The target is a fluoroacetyl-CoA thioesterase from Acidobacteriota, or possibly one domain of it. The site is an exposed strand near its amino terminus, together with the helical surfaces beside it, and the binder is a 90-residue miniprotein. All structures and binding effects described here are predicted by computation, not measured in a laboratory.

Target sequence: MSLAPGLTLTLEAPAAPRESAAAVASGALEVFSTPSLVARFEAACLQVVQPHLPGGSTTVGIEVAVKHLKATSIGQPVRCTATVTAVAGRRITFAGELWDAEGRIGEGTHTRMVVDAAAFLARLSR

Starting binder sequence: DIPEEIIEAFEEKSDQFYEEFKKGETVKFSFYIGGGNYTIAFNDPRQFPAVANFIFSELSDASDVSEEELEDFRDRFERLFDDFLRRLRR

In silico complex, binder last:
Amino acid sequence: MSLAPGLTLTLEAPAAPRESAAAVASGALEVFSTPSLVARFEAACLQVVQPHLPGGSTTVGIEVAVKHLKATSIGQPVRCTATVTAVAGRRITFAGELWDAEGRIGEGTHTRMVVDAAAFLARLSR
Amino acid sequence: DIPEEIIEAFEEKSDQFYEEFKKGETVKFSFYIGGGNYTIAFNDPRQFPAVANFIFSELSDASDVSEEELEDFRDRFERLFDDFLRRLRR
């Protein structure tokens, strides 16, 4: 398959202590945090397209929108499926679904831009 | 040790993965680190670098595997991946 809508990747790993709201300072509780839900989704989006890019290229995130629908205990499996929904030039759009052992915990959309890694970093200068 | 167990798990399932891709099915690979279960499911064999990246990242984060063991794992998994791709192209 080429880089096109329908390309998908699912990653599942236990919710780690470092991903808790307390650990990332986004809340007081030892539960899987919303920032970590976002990080899981972005990681899946990065990984689903990276093998289909020219050498030296990667993607950078420019927008993410998620709903965190249910709380998940640390140690429970968290599963994230990222699917490419559109490819328009350097812009790639994704849909995401996230689950724990009990059901659906999140959903979202994400947009990434294809960049040449060295050129991108050089333009930030210094 | 954990990196060896992951390599063996992939090798054990490689014929199954081959048949699943031939049928147009989603391939699912599962492995364990420190009692935790990790799974990656993908529908394009070109996504094997993503499989390797996921495993490497989780080994780095969830285990006390040495830098030398991680490097050896990467080399061995890349060879398995390349051999698997050649098989699919035939």

The binder's second strand pairs with the target's strand, Thr39 and Ala41 making backbone hydrogen bonds to target Glu12 and Thr10. Its second helix lies alongside, reaching from target His52 to Arg18. Each step alters the baseline, meaning the best binder so far.

The first step puts alanine in place of Asn53 and glutamate in place of Phe54. The modelled interaction gets far weaker. In the baseline, Asn53 hydrogen-bonds to target Gln47 and Phe54 rests on target Leu11; the variant has no dependable bound position. Setting a charge against a leucine while removing a hydrogen bond is plausibly costly, though the two effects cannot be separated. Neither replacement is kept.

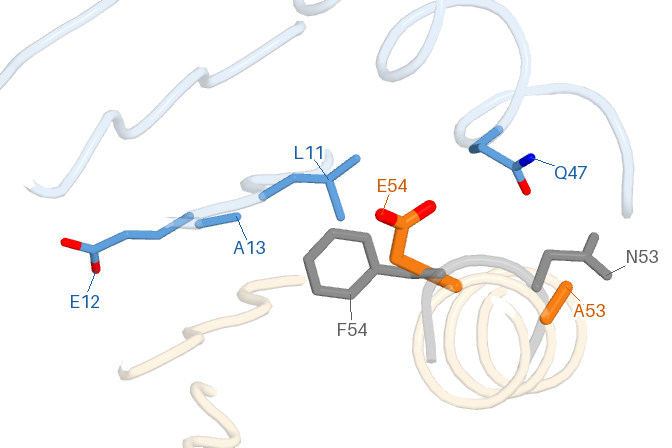
Glutamate in place of Phe54 and alanine in place of Asn53, with old side chains gray, new ones orange, and target residues, including Leu11 and Gln47, blue. Here and below, any dashes link polar atoms that lie close in one sampled model; the text counts only contacts that most of the models share.

With phenylalanine in place of Ala41 and methionine in place of the binder's Gln47, the design scores below the baseline. Phe41 keeps the backbone pairing and adds packing on target Thr10. Met47 trades a hydrogen bond to the backbone of target Thr8 for contact with target Leu9 and Val48, while binder Asp44 stops packing against target Met1. The new nonpolar contacts do not reveal which replacement is responsible, and both are dropped.

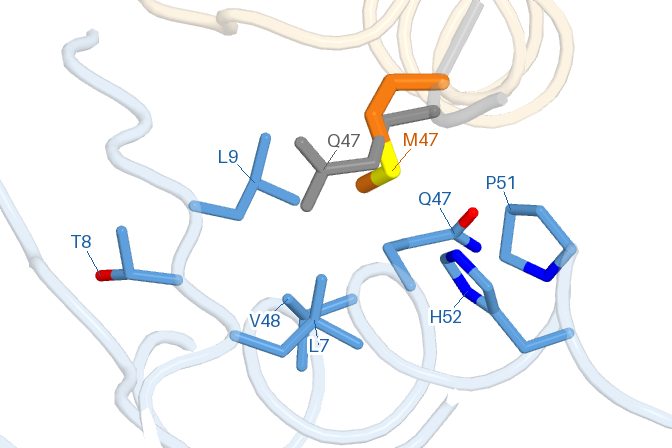
Methionine in place of binder Gln47, near target Thr8, Leu9 and Val48.

Next come methionine in place of Tyr38, leucine in place of Ile40 and glutamine in place of Asp61. By the model, this design is far less likely to bind. Tyr38 had covered target Ala13 and Pro14, Ile40 had met target Leu9 and Leu11, and Asp61 had formed a salt bridge with target Arg18. Now no reliable complex emerges, perhaps because strand packing and charge pairing are disturbed together. The baseline stands.

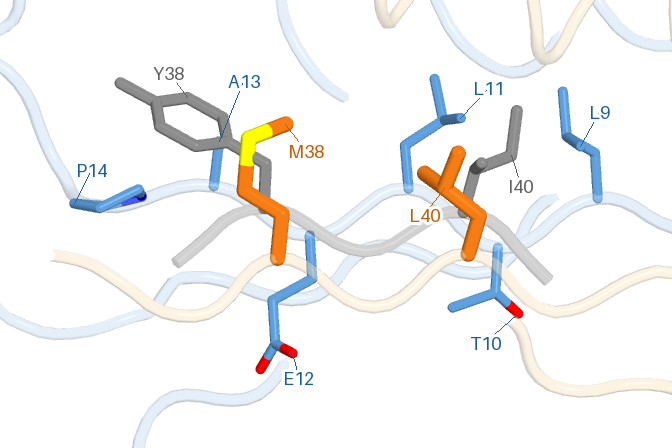
Methionine in place of Tyr38 and leucine in place of Ile40, along target residues Leu9 to Pro14.

Arginine goes in place of Asn37 and tyrosine in place of Ala41, and the modelled interface improves. Residue 37 only grazes target Glu12, Ala13 and Pro14 in either form. Tyr41 preserves the backbone bond to target Thr10 and lays its side chain against that residue. Aromatic residues suit strands and can cover a neighbour across the pairing, which may help here, although Arg37 could also contribute. Both enter the baseline.

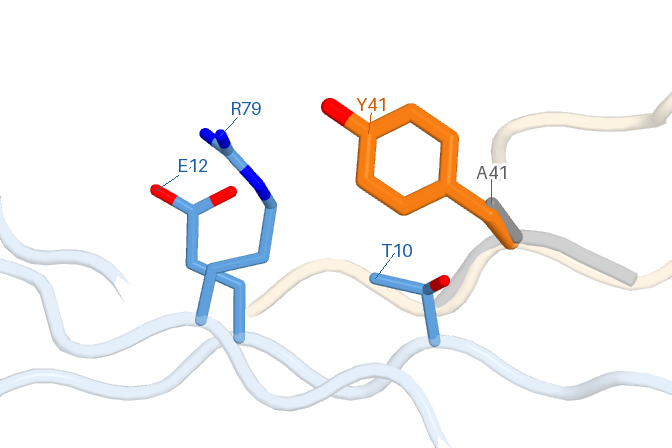
Tyrosine in place of Ala41, with target Thr10, Glu12 and Arg79.

Alanine in place of Thr39, together with glutamate in place of Asp61, scores above that baseline. Ala39 retains the backbone bond to target Glu12 and now packs against it, while the longer Glu61 maintains the salt bridge to target Arg18. Binder Tyr41 also gains contact with target Arg79. A closer fit between the strands is one possible explanation, and both replacements carry forward.

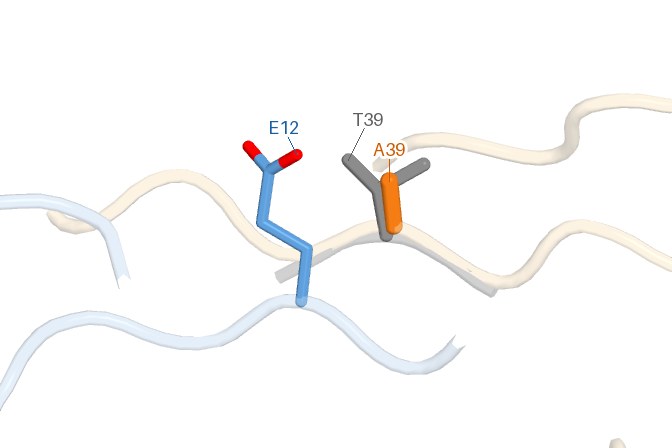
Alanine in place of Thr39, opposite target Glu12.

The following step puts lysine in place of Arg37, methionine in place of Arg46 and glycine in place of Ala50. The modelled interaction is essentially unchanged. Lys37 stays peripheral, Met46 settles against target Pro51 and His52, and Gly50 exchanges packing on target Gln47 for a backbone hydrogen bond to it. Binder Asp44 and Gln47 switch their hydrogen bonds from target Met1 and Thr8 to target His52 and Val48, and Ile40 loses target Leu9. Gains and losses appear to cancel, and the baseline is retained.

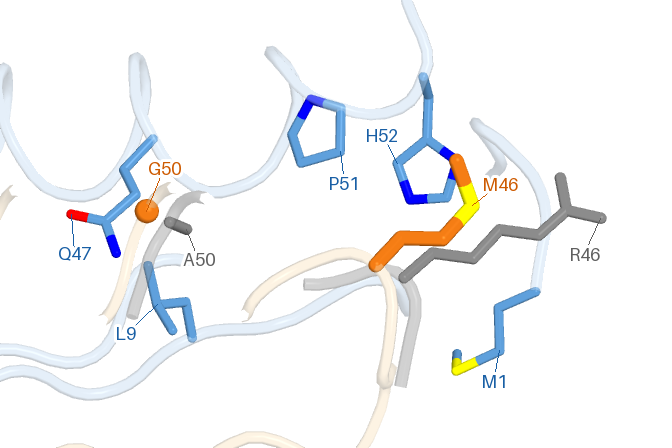
Methionine in place of Arg46 and glycine in place of Ala50, near target Gln47, Pro51 and His52.

With glutamate in place of Gly36 and glutamine in place of Ser57, the design scores about level with the baseline. Glu36 leans on target Pro14, which glycine hardly reached, while residue 57 has no consistent target partner before or after. The added contact seems to count for little here, and neither replacement is adopted.

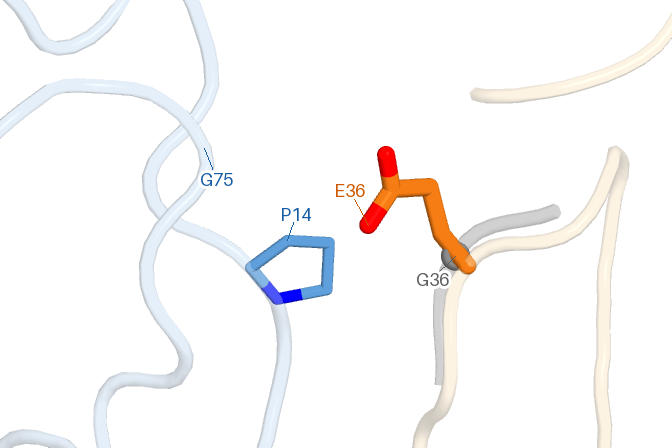
Glutamate in place of Gly36, beside target Pro14 and Gly75.

Another step brings leucine in place of Ala52, methionine in place of Phe77 and arginine in place of Asp83. The modelled interaction gets stronger. None of these positions, in the binder's second and third helices, holds a steady contact with the target in either version. Binder Tyr41 gains a hydrogen bond to target Glu12, suggesting an indirect adjustment, but the contacts offer no direct explanation. All three are kept.

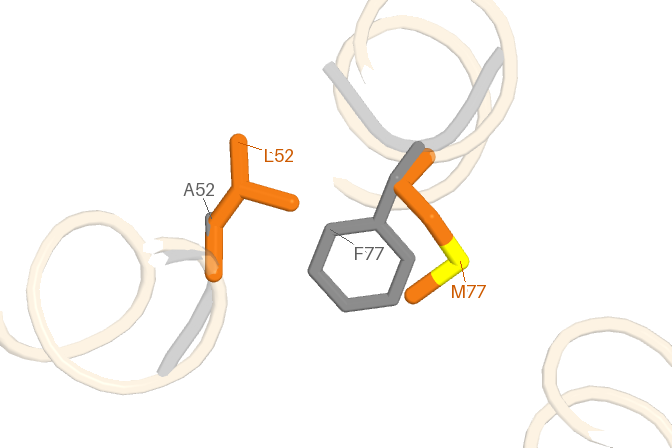
Leucine in place of Ala52 and methionine in place of Phe77, with no target residue near enough to draw.

Tryptophan goes in place of Gly36, glutamate in place of Tyr41 and tryptophan in place of Phe42, and the modelled interface deteriorates. Trp36 reaches target Pro14 and Gly75, Trp42 remains marginal, and binder Asn43 gains bonds to the target backbone. Glu41 still pairs with target Thr10 but gives up the tyrosine's contacts with target Glu12 and Arg79. That loss, and an acid placed near target Glu12, may outweigh the gains. The set is discarded.

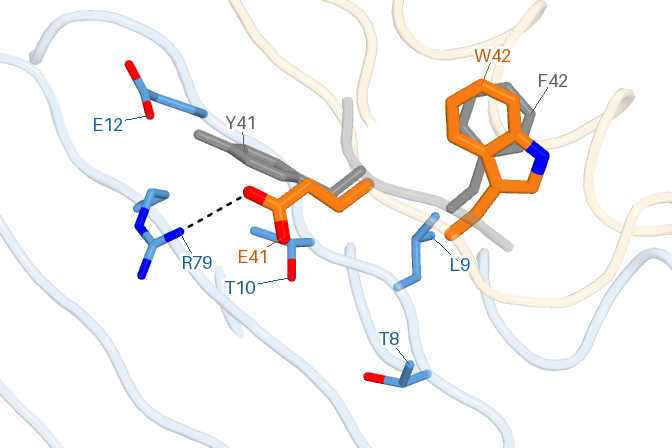
Glutamate in place of Tyr41 and tryptophan in place of Phe42, with target Leu9, Thr10, Glu12 and Arg79.

Proline in place of Phe42, leucine in place of binder Gln47 and alanine in place of Glu61 make the design less likely to bind, by the model. Pro42, like the phenylalanine, only brushes target Leu9. Leu47 swaps the bond to target Thr8 for packing on target Val48, and Ala61 forfeits the salt bridge to target Arg18. The missing charge pair or a proline straining the strand could each account for the result. The baseline stays.

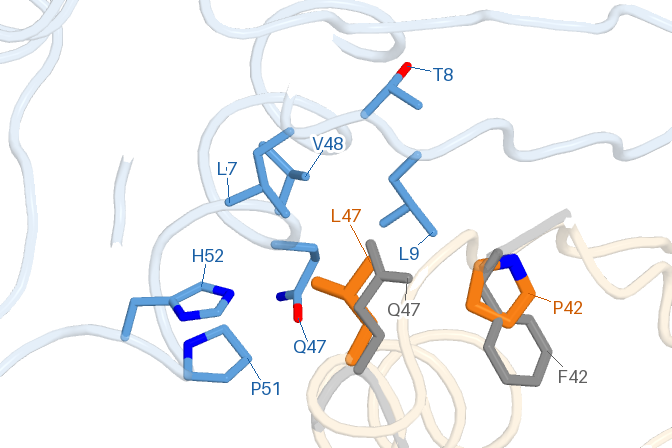
Leucine in place of binder Gln47 and proline in place of Phe42, near target Thr8, Leu9 and Val48.

With valine in place of Ile40 and serine in place of Arg46, the design scores above the baseline. Val40, still a branched residue suited to a strand, holds target Leu11 but releases Leu9. Ser46 loses the arginine's bond to the backbone of target Met1 and only skims the surface. These reduced contacts do not explain the gain, but both replacements carry forward.

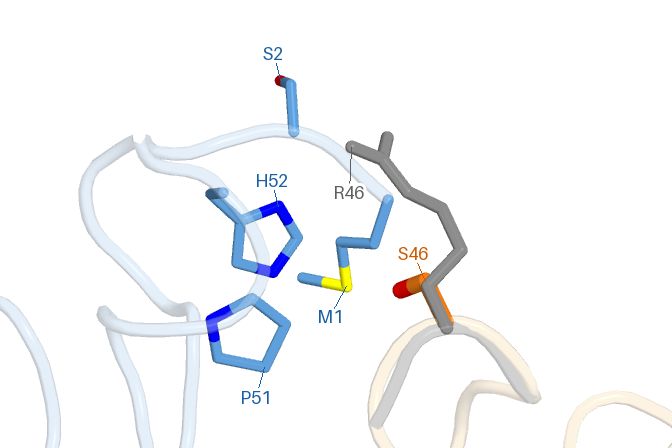
Serine in place of Arg46, near target Met1, Pro51 and His52.

The next step combines glutamate in place of Gly36, lysine in place of Asn43 and leucine in place of binder Gln47. The modelled interface improves. Glu36 again meets target Pro14, and residue 43 goes from slight contact to none that lasts. Leu47 gives up the bond to target Thr8 and nestles among target Leu7, Leu9 and Val48, while Ser46 gains a hydrogen bond to target His52. Fuller coverage of this hydrophobic patch may help, though leucine's earlier showing suggests that the accompanying residues matter. All three join the baseline.

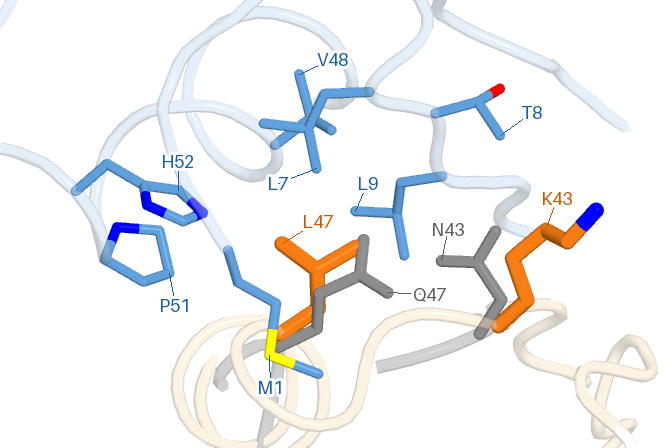
Leucine in place of binder Gln47 and lysine in place of Asn43, with target Leu7, Thr8, Leu9 and Val48.

When methionine goes in place of Pro49 and arginine in place of Ala50, the modelled interaction gets weaker. Met49 loses the proline's contact with target Pro51, while Arg50 spreads beyond target Gln47 to Gln50 and Pro51. Binder Ser46 and Asn53 lose their hydrogen bonds to the target, and Leu47 leaves target Leu7. The bulky arginine may be displacing the helix. Neither replacement is kept.

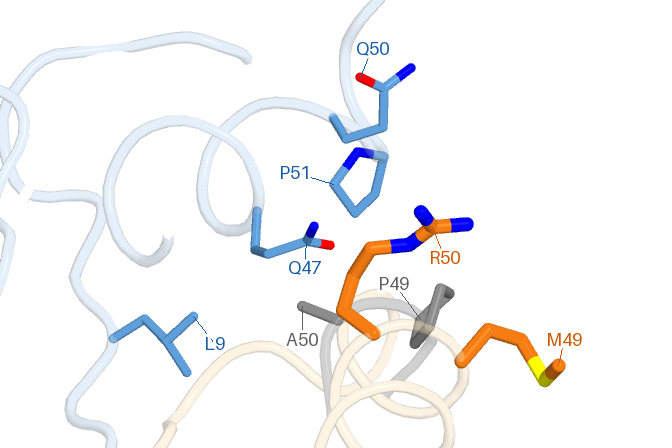
Arginine in place of Ala50 and methionine in place of Pro49, facing target Gln47, Gln50 and Pro51.

A design with phenylalanine in place of Glu36, asparagine in place of Tyr38 and leucine in place of Phe54 scores below the baseline. Phe36 still touches target Pro14, but Asn38 retains only target Ala13. Leu54 adds target Leu9 and Gln47 to its Leu11 contact, and binder Glu58 reaches target Ala13. However, Ala39, Val40 and Leu47 lose packing on target Glu12, Leu11 and Leu9, respectively. Removing the two rings may unsettle their neighbours, and the baseline is retained.

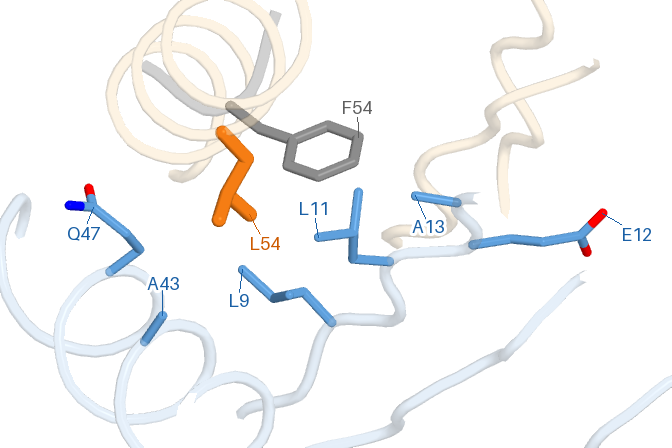
Leucine in place of Phe54, among target Leu9, Leu11 and Gln47.

Tyrosine in place of Phe54 and methionine in place of Phe56 leave the modelled interaction about as strong as before. Tyr54 stays on target Leu11 and adds a hydrogen bond to the backbone of target Glu12; residue 56 makes no lasting target contact either way. The new bond may only repay the cost of taking a hydroxyl out of water. Neither is adopted.

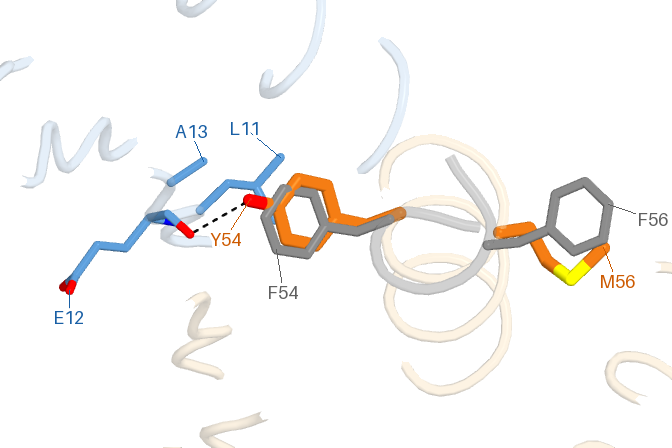
Tyrosine in place of Phe54 and methionine in place of Phe56, with target Leu11, Glu12 and Ala13.

With lysine in place of Val40, lysine in place of Tyr41 and histidine in place of Asn53, the modelled interface deteriorates sharply. The former residues engaged target Leu11, Thr10, Glu12, Arg79 and Gln47, whereas this variant cannot be placed on the target with confidence. Positive charges beside the target's nonpolar Leu11 and basic Arg79 are plausible causes, as is disturbing the bond to target Gln47. All three are rejected.

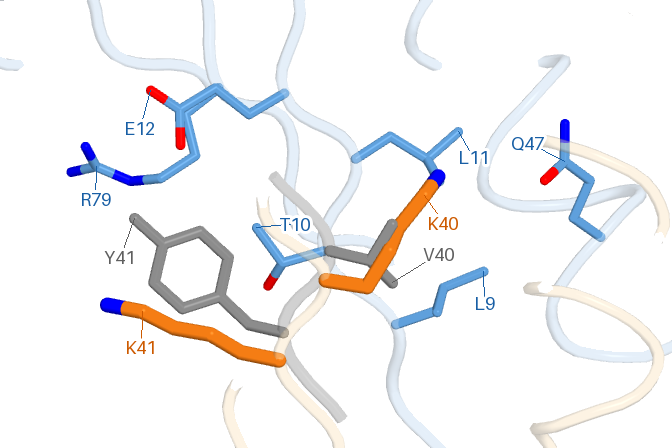
Lysine in place of both Val40 and Tyr41, near target Thr10, Leu11, Glu12 and Arg79.

The best design is the baseline that took in Glu36, Lys43 and Leu47. It also carries Arg37, Ala39, Val40, Tyr41, Ser46, Leu52, Glu61, Met77 and Arg83. It scores far above the starting binder, and its interface is predicted with confidence.

Final binder sequence: DIPEEIIEAFEEKSDQFYEEFKKGETVKFSFYIGGERYAVYFKDPSLFPAVLNFIFSELSEASDVSEEELEDFRDRMERLFDRFLRRLRR

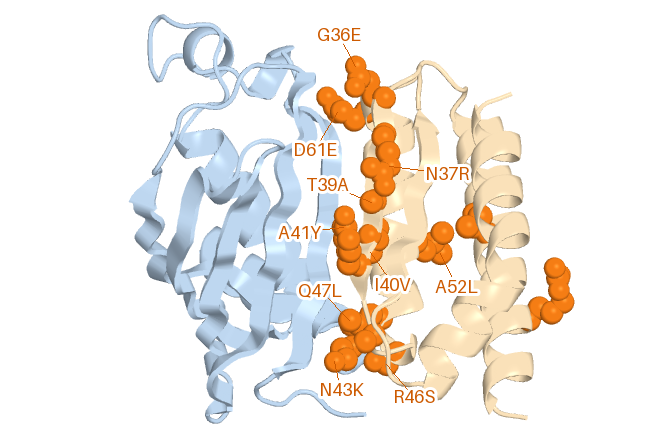
The whole final complex, with the target pale blue, the binder pale orange and side chains that differ from the start as orange spheres.

For this target, the predictions favor a binder strand whose backbone at positions 39 and 41 pairs with target Glu12 and Thr10. Along it they favor an aromatic residue at 38 over target Ala13 and Pro14, a small one at 39, a branched nonpolar one at 40 against target Leu11, and tyrosine at 41, reaching target Glu12 and Arg79.

On the helix, the favored arrangement has a small polar residue at 46 for target His52, leucine at 47 in the patch of target Leu7, Leu9 and Val48, proline at 49 and a small residue at 50. It also keeps a hydrogen-bonding side chain at 53 for target Gln47, an aromatic ring at 54 on target Leu11, and an acid at 61 for target Arg18.

The predictions argue against charges at binder positions 40, 41 or 54, bulk at 50, and removal of the ring at 38 or the acid at 61. Because every step combines replacements, each of these preferences is an inference from the designs in which it appears.